# Swapping residues in a minibinder against bacterial shikimate kinase

Target, shikimate kinase: MKRNIVLSGFMGTGKSTVGKALAQRLGWGFVDTDEQIELLSGMKISKIFSEFGEDVFRRFETLIVFNVSRLSNYVISVGGGTLINPYNREILSKNSLIITFMAQPEVIYSRVCSNRDRPLLNLGREDLILERIRDLLEKRMKYYSMSDFILDTSFKEIFELVDEIIDQIYNIVF

Starting minibinder: QDIFGDITIEDMEKIIEAVGKKDPKYYKILRMLNKLSLEIEESGDEGDDIYKKEIEEFFDDLLDRFEEKYQ

In silico complex, binder last:
């Protein structure tokens, strides 16, 4: 029996929100690996990238993956790029059921851009941002499809998504 | 520089503090890695060997980067 549930997927697919609700329904803990990286380093991920580069961030990511894989009865939200590294996938899959969250690019765009801290200065072109989202999803789909199942979060309420996850868990286990 | 091999706990702390005087961003990361390494040594769980190796390699990589930046 898998001891944890890992939520993977692109930003804006609802991993944290649905993950917290799922954990509450199960009576489990919830942890977000990106938040853990920021908490332990004392730096925002964007600062890690700008000061040290992506490769240092990916080392942090693997380190946190090791750390959280030792938990039991947790819903673990991982960053959108975490499972691109097959090493991270191997670590997590030993004890976790892995669920990839997907959403239509337009839904991802609207969720990402609803952040009131992101002004549309010289970047207010929706079609360029949407094209970037589609490109990243296409490049990452191979890795996202290596999960135990995929959940489309477009146009569904949180309780519906939690119900779908629980139903899928029962179908896999039983 | 040998990390976690020939270096005492006190010597490691001196290295981290010296790096931190020059660059506080490296200090935060190196100090966190050192804490994790000490916690893993206390656990004794054999499954932690790969985790310990990842911590040590990351620490070494950061020291190498620091040396390159501030040579």
């Amino acid at each position: 029996m898998k001891r944890n549930i890992v939520l993977s997927g692109f930003m804006g697919t609802g991993k944290s929100t649905v993950g917290k609700a799922l954990a509450q329904r199960l009576g489990w803990g919830f942890v977000d690996t990106d938040e853990q990286i920021e908490l332990l380093s004392g730096m925002k991920i964007s600062k890690i990238f700008s000061e040290f580069g992506e490769d240092v961030f990916r080392r942090f990511e693997t380190l946190i993956v090791f750390n959280v894989s030792r938990l039991s009865n947790y819903v673990i939200s991982v960053g959108g790029g975490t499972l691109i590294n097959p090493y991270n996938r191997e670590i997590l899959s030993k004890n976790s059921l892995i669920i990839t969250f997907m959403a239509q690019p337009e839904v991802i765009y609207s969720r990402v851009c609803s952040n009131r801290d992101r002004p549309l200065l010289n970047l207010g072109r929706e079609d360029l941002i949407l094209e970037r989202i589609r490109d990243l999803l296409e490049k990452r789909m191979k890795y996202y499809s290596m999960s135990d199942f995929i959940l489309d979060t477009s146009f569904k309420e949180i309780f519906e998504l939690v119900d779908e996850i629980i139903d899928q868990i029962y179908n896999i286990v039983f | 520089q040998d990390i976690f091999g020939d270096i005492t706990i006190e010597d490691m702390e001196k290295i981290i503090e010296a790096v931190g005087k020059k660059d506080p961003k490296y200090y935060k990361i190196l100090r966190m890695l050192n804490k994790l390494s000490l916690e893993i040594e206390e656990s004794g769980d054999e499954g932690d060997d790969i985790y310990k190796k990842e911590i040590e390699e990351f620490f070494d990589d950061l020291l190498d980067r620091f040396e390159e930046k501030y040579q």

Every structure and binding effect here is a computational prediction, with no experimental measurement behind it.

## 1. K25R+Y26I+L33I

The prediction for K25R+Y26I+L33I is reduced affinity, so the starting design remains the running best. Binder Arg25 keeps lysine's salt bridge to target Glu51, but loses target Met43 and approaches target Lys47, which may repel it. The new isoleucines keep their predecessors' contacts.

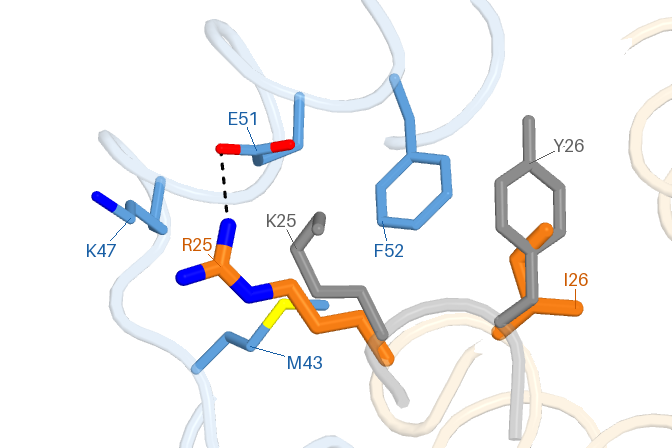
K25R+Y26I near target Met43, Lys47, Glu51 and Phe52, with old side chains gray, new ones orange and target residues blue. The close-ups each come from a single predicted structure, whose polar contacts are dashed; the text goes by what most predictions agree on, which may be fewer bonds.

## 2. K28I+Y51L

Set against the running best, K28I+Y51L has inferior predicted binding. Binder Ile28 still meets target Ser41. In helix 3, Leu51 keeps target Leu63 and Phe66 but loses Asn67, so tyrosine's longer reach may matter.

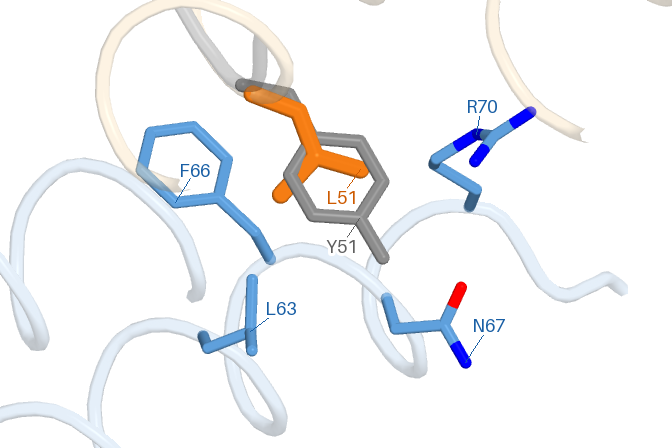
Y51L beside target Leu63, Phe66 and Asn67.

## 3. L33S+F58L+D61N

Predicted consequence of L33S+F58L+D61N: greatly weakened binding. No reliable complex emerges. The swaps make binder position 33 polar, shrink a side chain lying against target Val56, Arg59, Phe60 and Leu63, and remove a charge paired with Arg59. Their effects cannot be separated here.

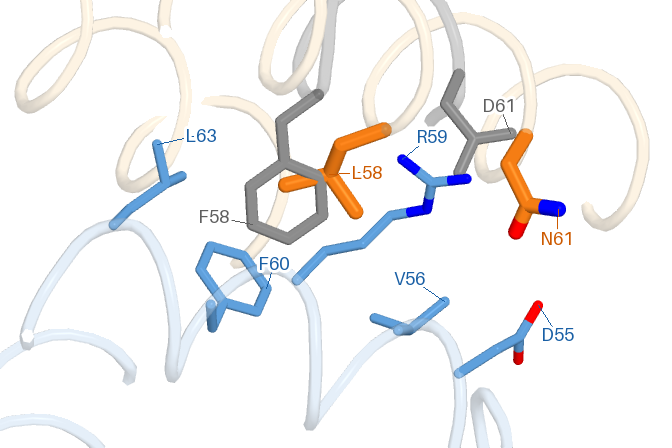
F58L+D61N near target Val56, Arg59 and Phe60.

## 4. I40E+R65Q

I40E+R65Q is predicted to strongly disfavor binding, leaving the binder's placement uncertain. Glutamine cannot reproduce binder Arg65's salt bridge to target Asp55. Binder Ile40 only grazed target Arg70, but a charge there might disturb the binder's own packing.

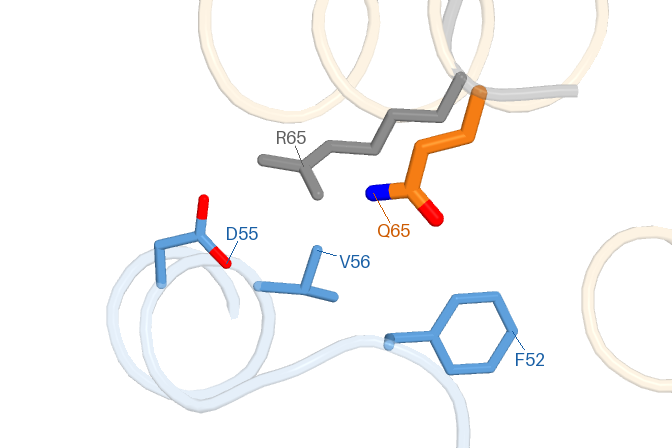
R65Q overlaid on the earlier pose, near target Asp55 and Val56.

## 5. I40V+E54Q

So here's the deal with I40V+E54Q: predicted binding is about the same, and neither swap is kept. Binder position 54 trades its salt bridge with target Arg59 for contact with Tyr87. Binder Asp45 gains a bridge to target Arg70, possibly compensating.

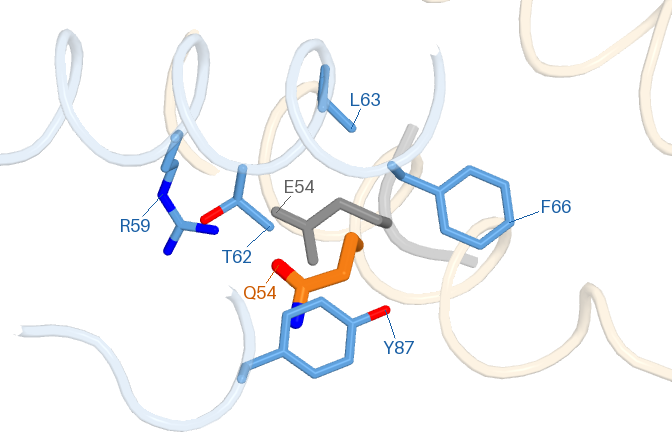
E54Q near target Arg59 and Tyr87.

## 6. L36R+F58Y+R65N

L36R+F58Y+R65N is expected to strongly disfavor complex formation, and yields no trustworthy structure. It puts a charge where binder Leu36 met target Leu63, adds a hydroxyl to binder Phe58 and removes the partner of target Asp55. Any of these could hurt.

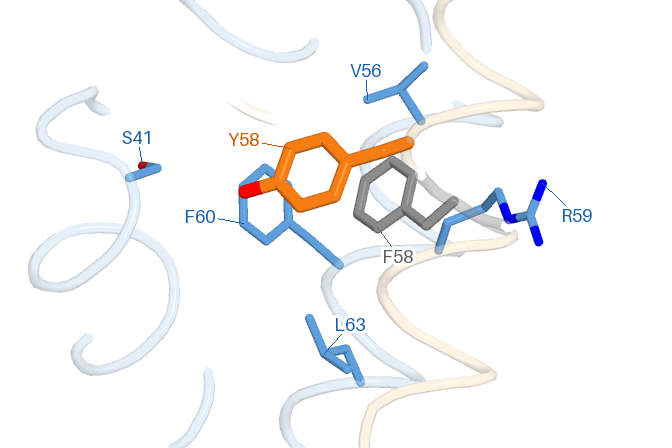
F58Y overlaid on the earlier pose, near target Val56, Arg59 and Phe60.

## 7. L36Y+E57Q+F58Y

The prediction for L36Y+E57Q+F58Y is sharply reduced affinity, with no dependable binding mode. Both tyrosines enlarge side chains that touched target Leu63, which may cause crowding. Binder Gln57 also lacks the charge that paired with target Arg59.

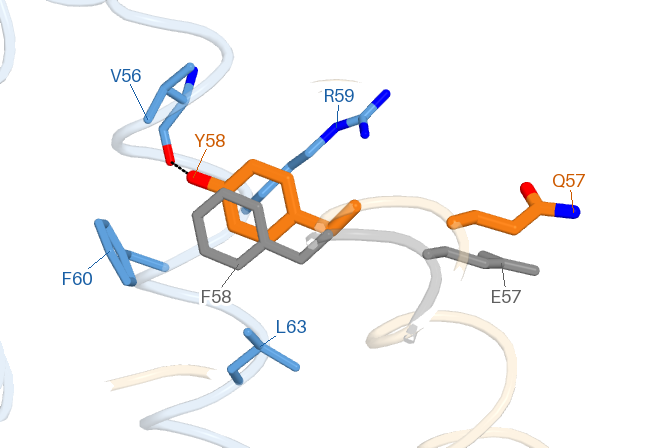
F58Y+E57Q beside target Arg59, Phe60 and Leu63.

## 8. K28E+L33M+Y51D

Compared with the running best, K28E+L33M+Y51D is far inferior in predicted binding, and its position is unresolved. Binder Tyr51 lay against target Leu63, Phe66 and Asn67. A short, charged aspartate probably suits that largely nonpolar patch poorly, though the other swaps may contribute.

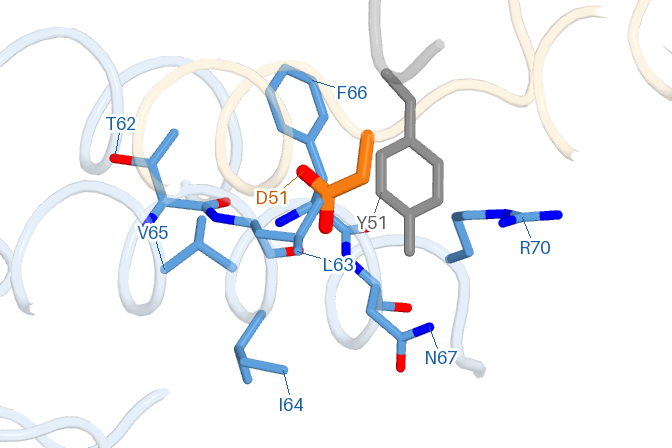
Y51D overlaid on the earlier pose, near target Leu63, Phe66 and Asn67.

## 9. I55W+L62Y

Computed consequence of I55W+L62Y: much weaker binding. In helix 3, Ile55 rested on target Leu63 and Leu62 brushed target Val56. Bulky aromatics may not fit, but there is no credible complex in which to check.

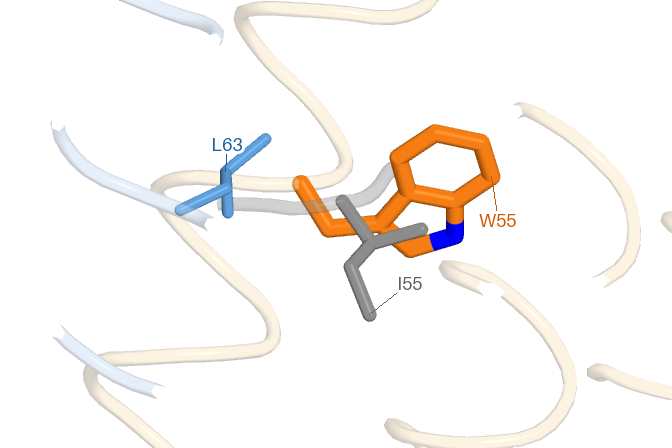
I55W beside target Leu63.

## 10. Y51E+E57Q

Y51E+E57Q heavily disfavors modelled binding, giving no convincing arrangement. An acid again replaces binder Tyr51, consistent with a need for nonpolar surface there. However, binder Glu57's bridge to target Arg59 is given up too.

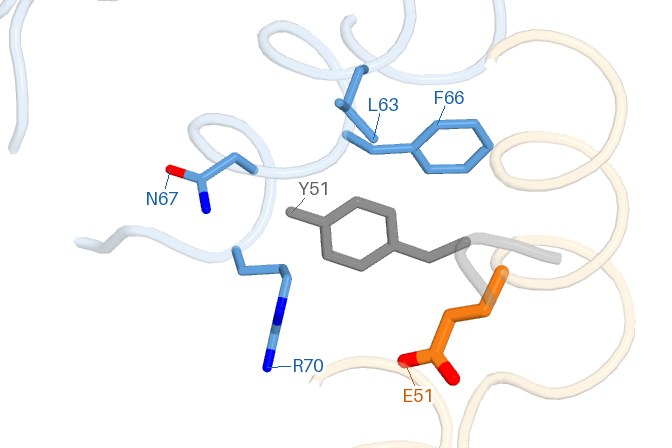
Y51E overlaid on the earlier pose, near target Leu63 and Phe66.

## 11. K25S+K28N

Here's the deal with K25S+K28N: it is predicted to bind far better, and becomes the running best. In helix 2, Ser25 gives up the salt bridge to target Glu51 while keeping Met43 and Phe52. Binder Asn28 shifts from target Ser41 to Met43.

Nearby, binder Met32 gains contacts with target Ile37, Ser41 and Ile64. Replacing two long lysines may let the helix settle more snugly, outweighing the lost bridges at position 25 and between binder Asp48 and target Arg70.

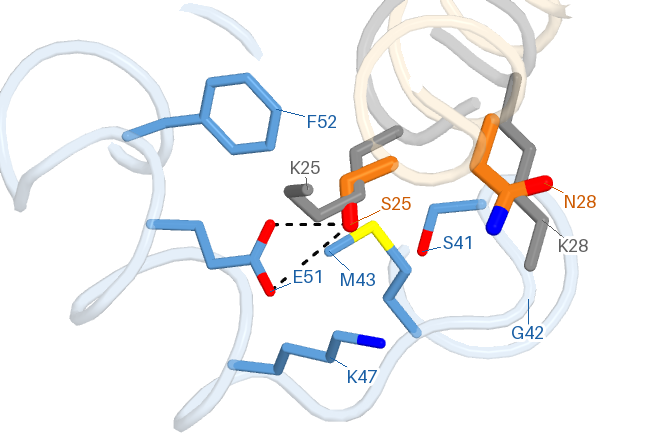
K25S+K28N near target Ser41, Met43, Glu51 and Phe52.

## 12. E39Q+F58W

E39Q+F58W is expected to make complex formation much less favorable. Binder Gln39 loses glutamate's hydrogen bond to target Asn67. Binder Trp58 reaches no new partners, while binder Leu36 and Ile40 lose target Phe60 and Phe66, respectively. The larger ring may displace helix 2.

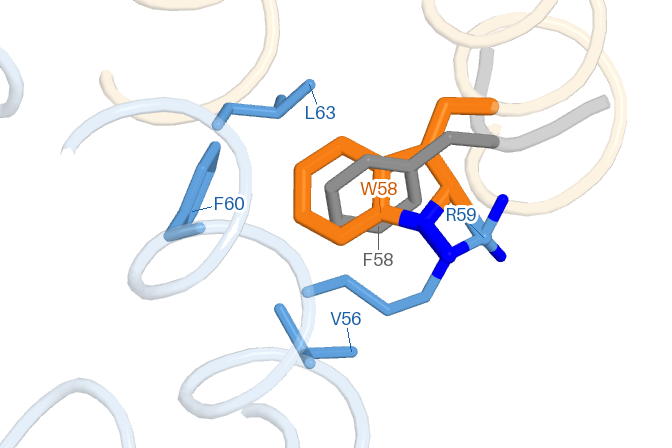
F58W against target Val56, Arg59, Phe60 and Leu63.

## 13. E46P+F58Y

The computed verdict on E46P+F58Y is much lower affinity. Binder Tyr58 adds a hydrogen bond to the backbone of target Val56, but binder Leu36 loses target Phe60, and binder Tyr51 trades target Tyr87 and Ile91 for Leu63. Either the hydroxyl or the rigid loop proline could be shifting the fit.

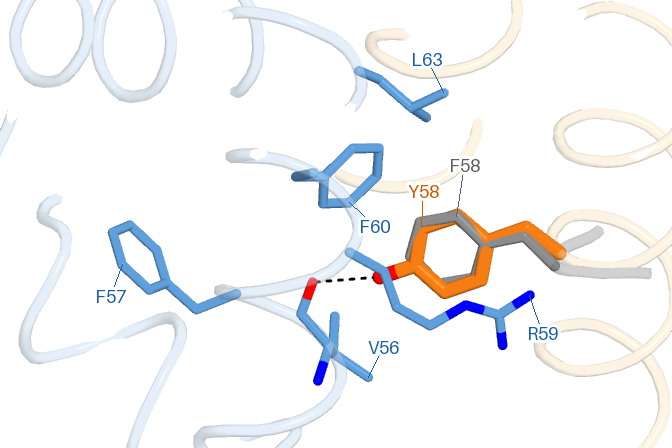
F58Y beside target Val56, Arg59 and Phe60.

## 14. I29L+S43H

Against the running best, I29L+S43H is about level in predicted binding, and is not kept. Binder Leu29 retains target Met43, Phe52 and Phe60, while binder His43 loses serine's hydrogen bond to target Arg70. The swaps may both be neutral, or may cancel.

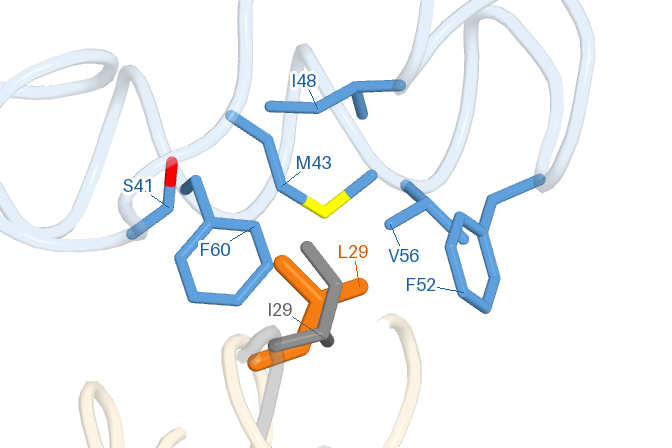
I29L among target Met43, Phe52 and Phe60.

## 15. M32L+E54Q

Expected consequence of M32L+E54Q: severely weakened binding. Binder Leu32 keeps target Leu40 and Phe60 but loses Ile37, Ser41 and Ile64. Binder Gln54 loses the bridge to target Arg59. Since E54Q was tolerated in variant 5, on an earlier background, losing methionine's flexible reach seems the likelier cause.

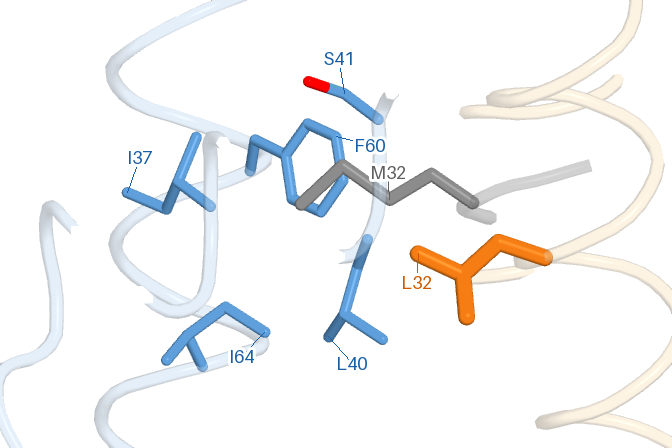
M32L near target Ile37, Leu40, Ser41, Phe60 and Ile64.

## 16. I29L+K35I

I29L+K35I favors predicted binding, and both swaps join the running best. Binder Leu29 adds target Ile48 to its hydrophobic partners, while binder Ile35, like lysine before it, only skims target Leu40. Fuller packing may help, but I29L brought no net gain in variant 14, so the credit stays with the pair.

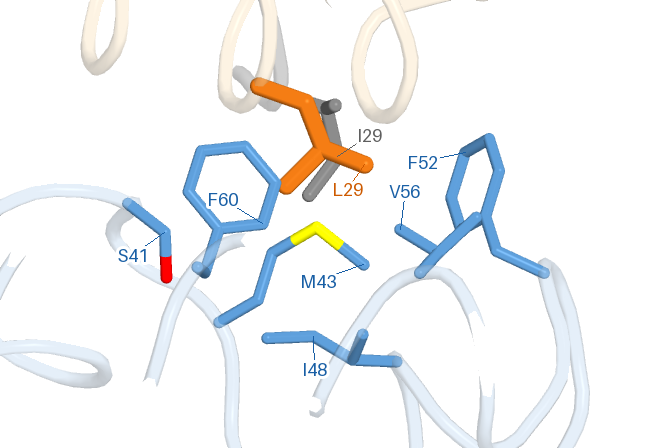
I29L among target Met43, Ile48, Phe52 and Phe60.

## 17. L29R+M32F

With L29R+M32F, the story is far worse predicted binding and no reliable placement. Arginine probably pays heavily for entering the target's hydrophobic cluster around Phe52 and Phe60. A rigid ring may also fit poorly where binder Met32 could bend.

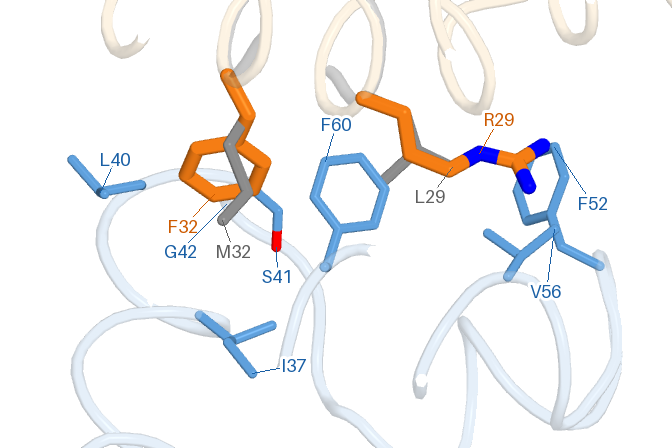
M32F+L29R overlaid on the earlier pose, near target Leu40, Phe52 and Phe60.

## 18. D48S+K52L+F58L

D48S+K52L+F58L is expected to favor complex formation, and all three swaps are kept. Binder Leu58 retains target Arg59 and Phe60 but releases Val56 and Leu63. Binder positions 48 and 52 contact the target little or not at all, before or after.

Elsewhere, binder Ile40 gains target Phe66 and binder Asp45 bridges to target Arg70, although binder Asp23 nears the like-charged target Glu51. The binder may be reseating. F58L also appeared in variant 3, so its context seems to matter.

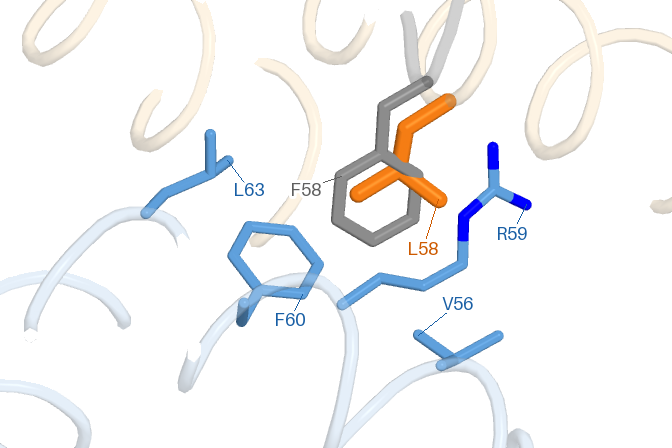
F58L beside target Val56, Arg59, Phe60 and Leu63.

## The final design and what the predictions favor

The overall best carries K25S+K28N+I29L+K35I+D48S+K52L+F58L. It is predicted to bind far better than the start, with a confidently modelled interface.

Final sequence: QDIFGDITIEDMEKIIEAVGKKDPSYYNLLRMLNILSLEIEESGDEGSDIYLKEIEELFDDLLDRFEEKYQ

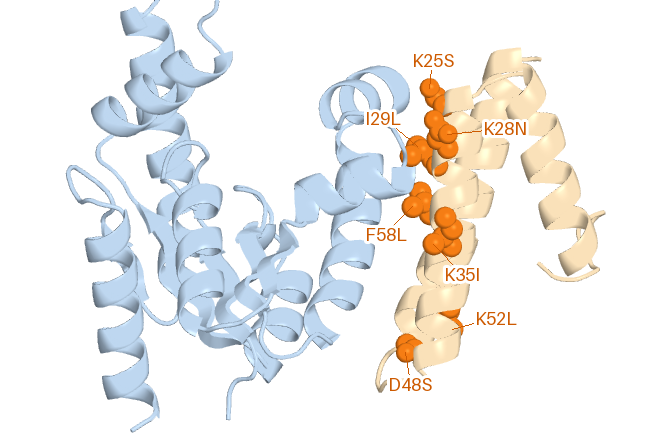
The final complex, with the target pale blue, the binder pale orange and side chains that differ from the start as orange spheres.

The predictions favor a hydrophobic face of well-fitted side chains. On binder helix 2, Leu29 covers target Met43, Phe52 and Phe60, flexible Met32 reaches target Leu40, Phe60 and Ile64, and Leu36 meets target Leu63. On helix 3, they favor aromatic Tyr51 against target Leu63 and Phe66, with medium-sized aliphatic residues at 55, 58 and 62.

Around that face, they favor short, neutral polar residues at binder positions 25 and 28, tested as a pair. The best design also pairs binder Glu54 and Asp61 with target Arg59, binder Ser43 and Asp45 with target Arg70, and binder Glu39 with target Asn67.

The predictions argue against charges at binder positions 29, 36 and 51, leucine or phenylalanine at 32, larger aromatics at 55, 58 and 62, and replacing Arg65. Each warning comes from combined swaps, so the effect of any one alone remains an inference.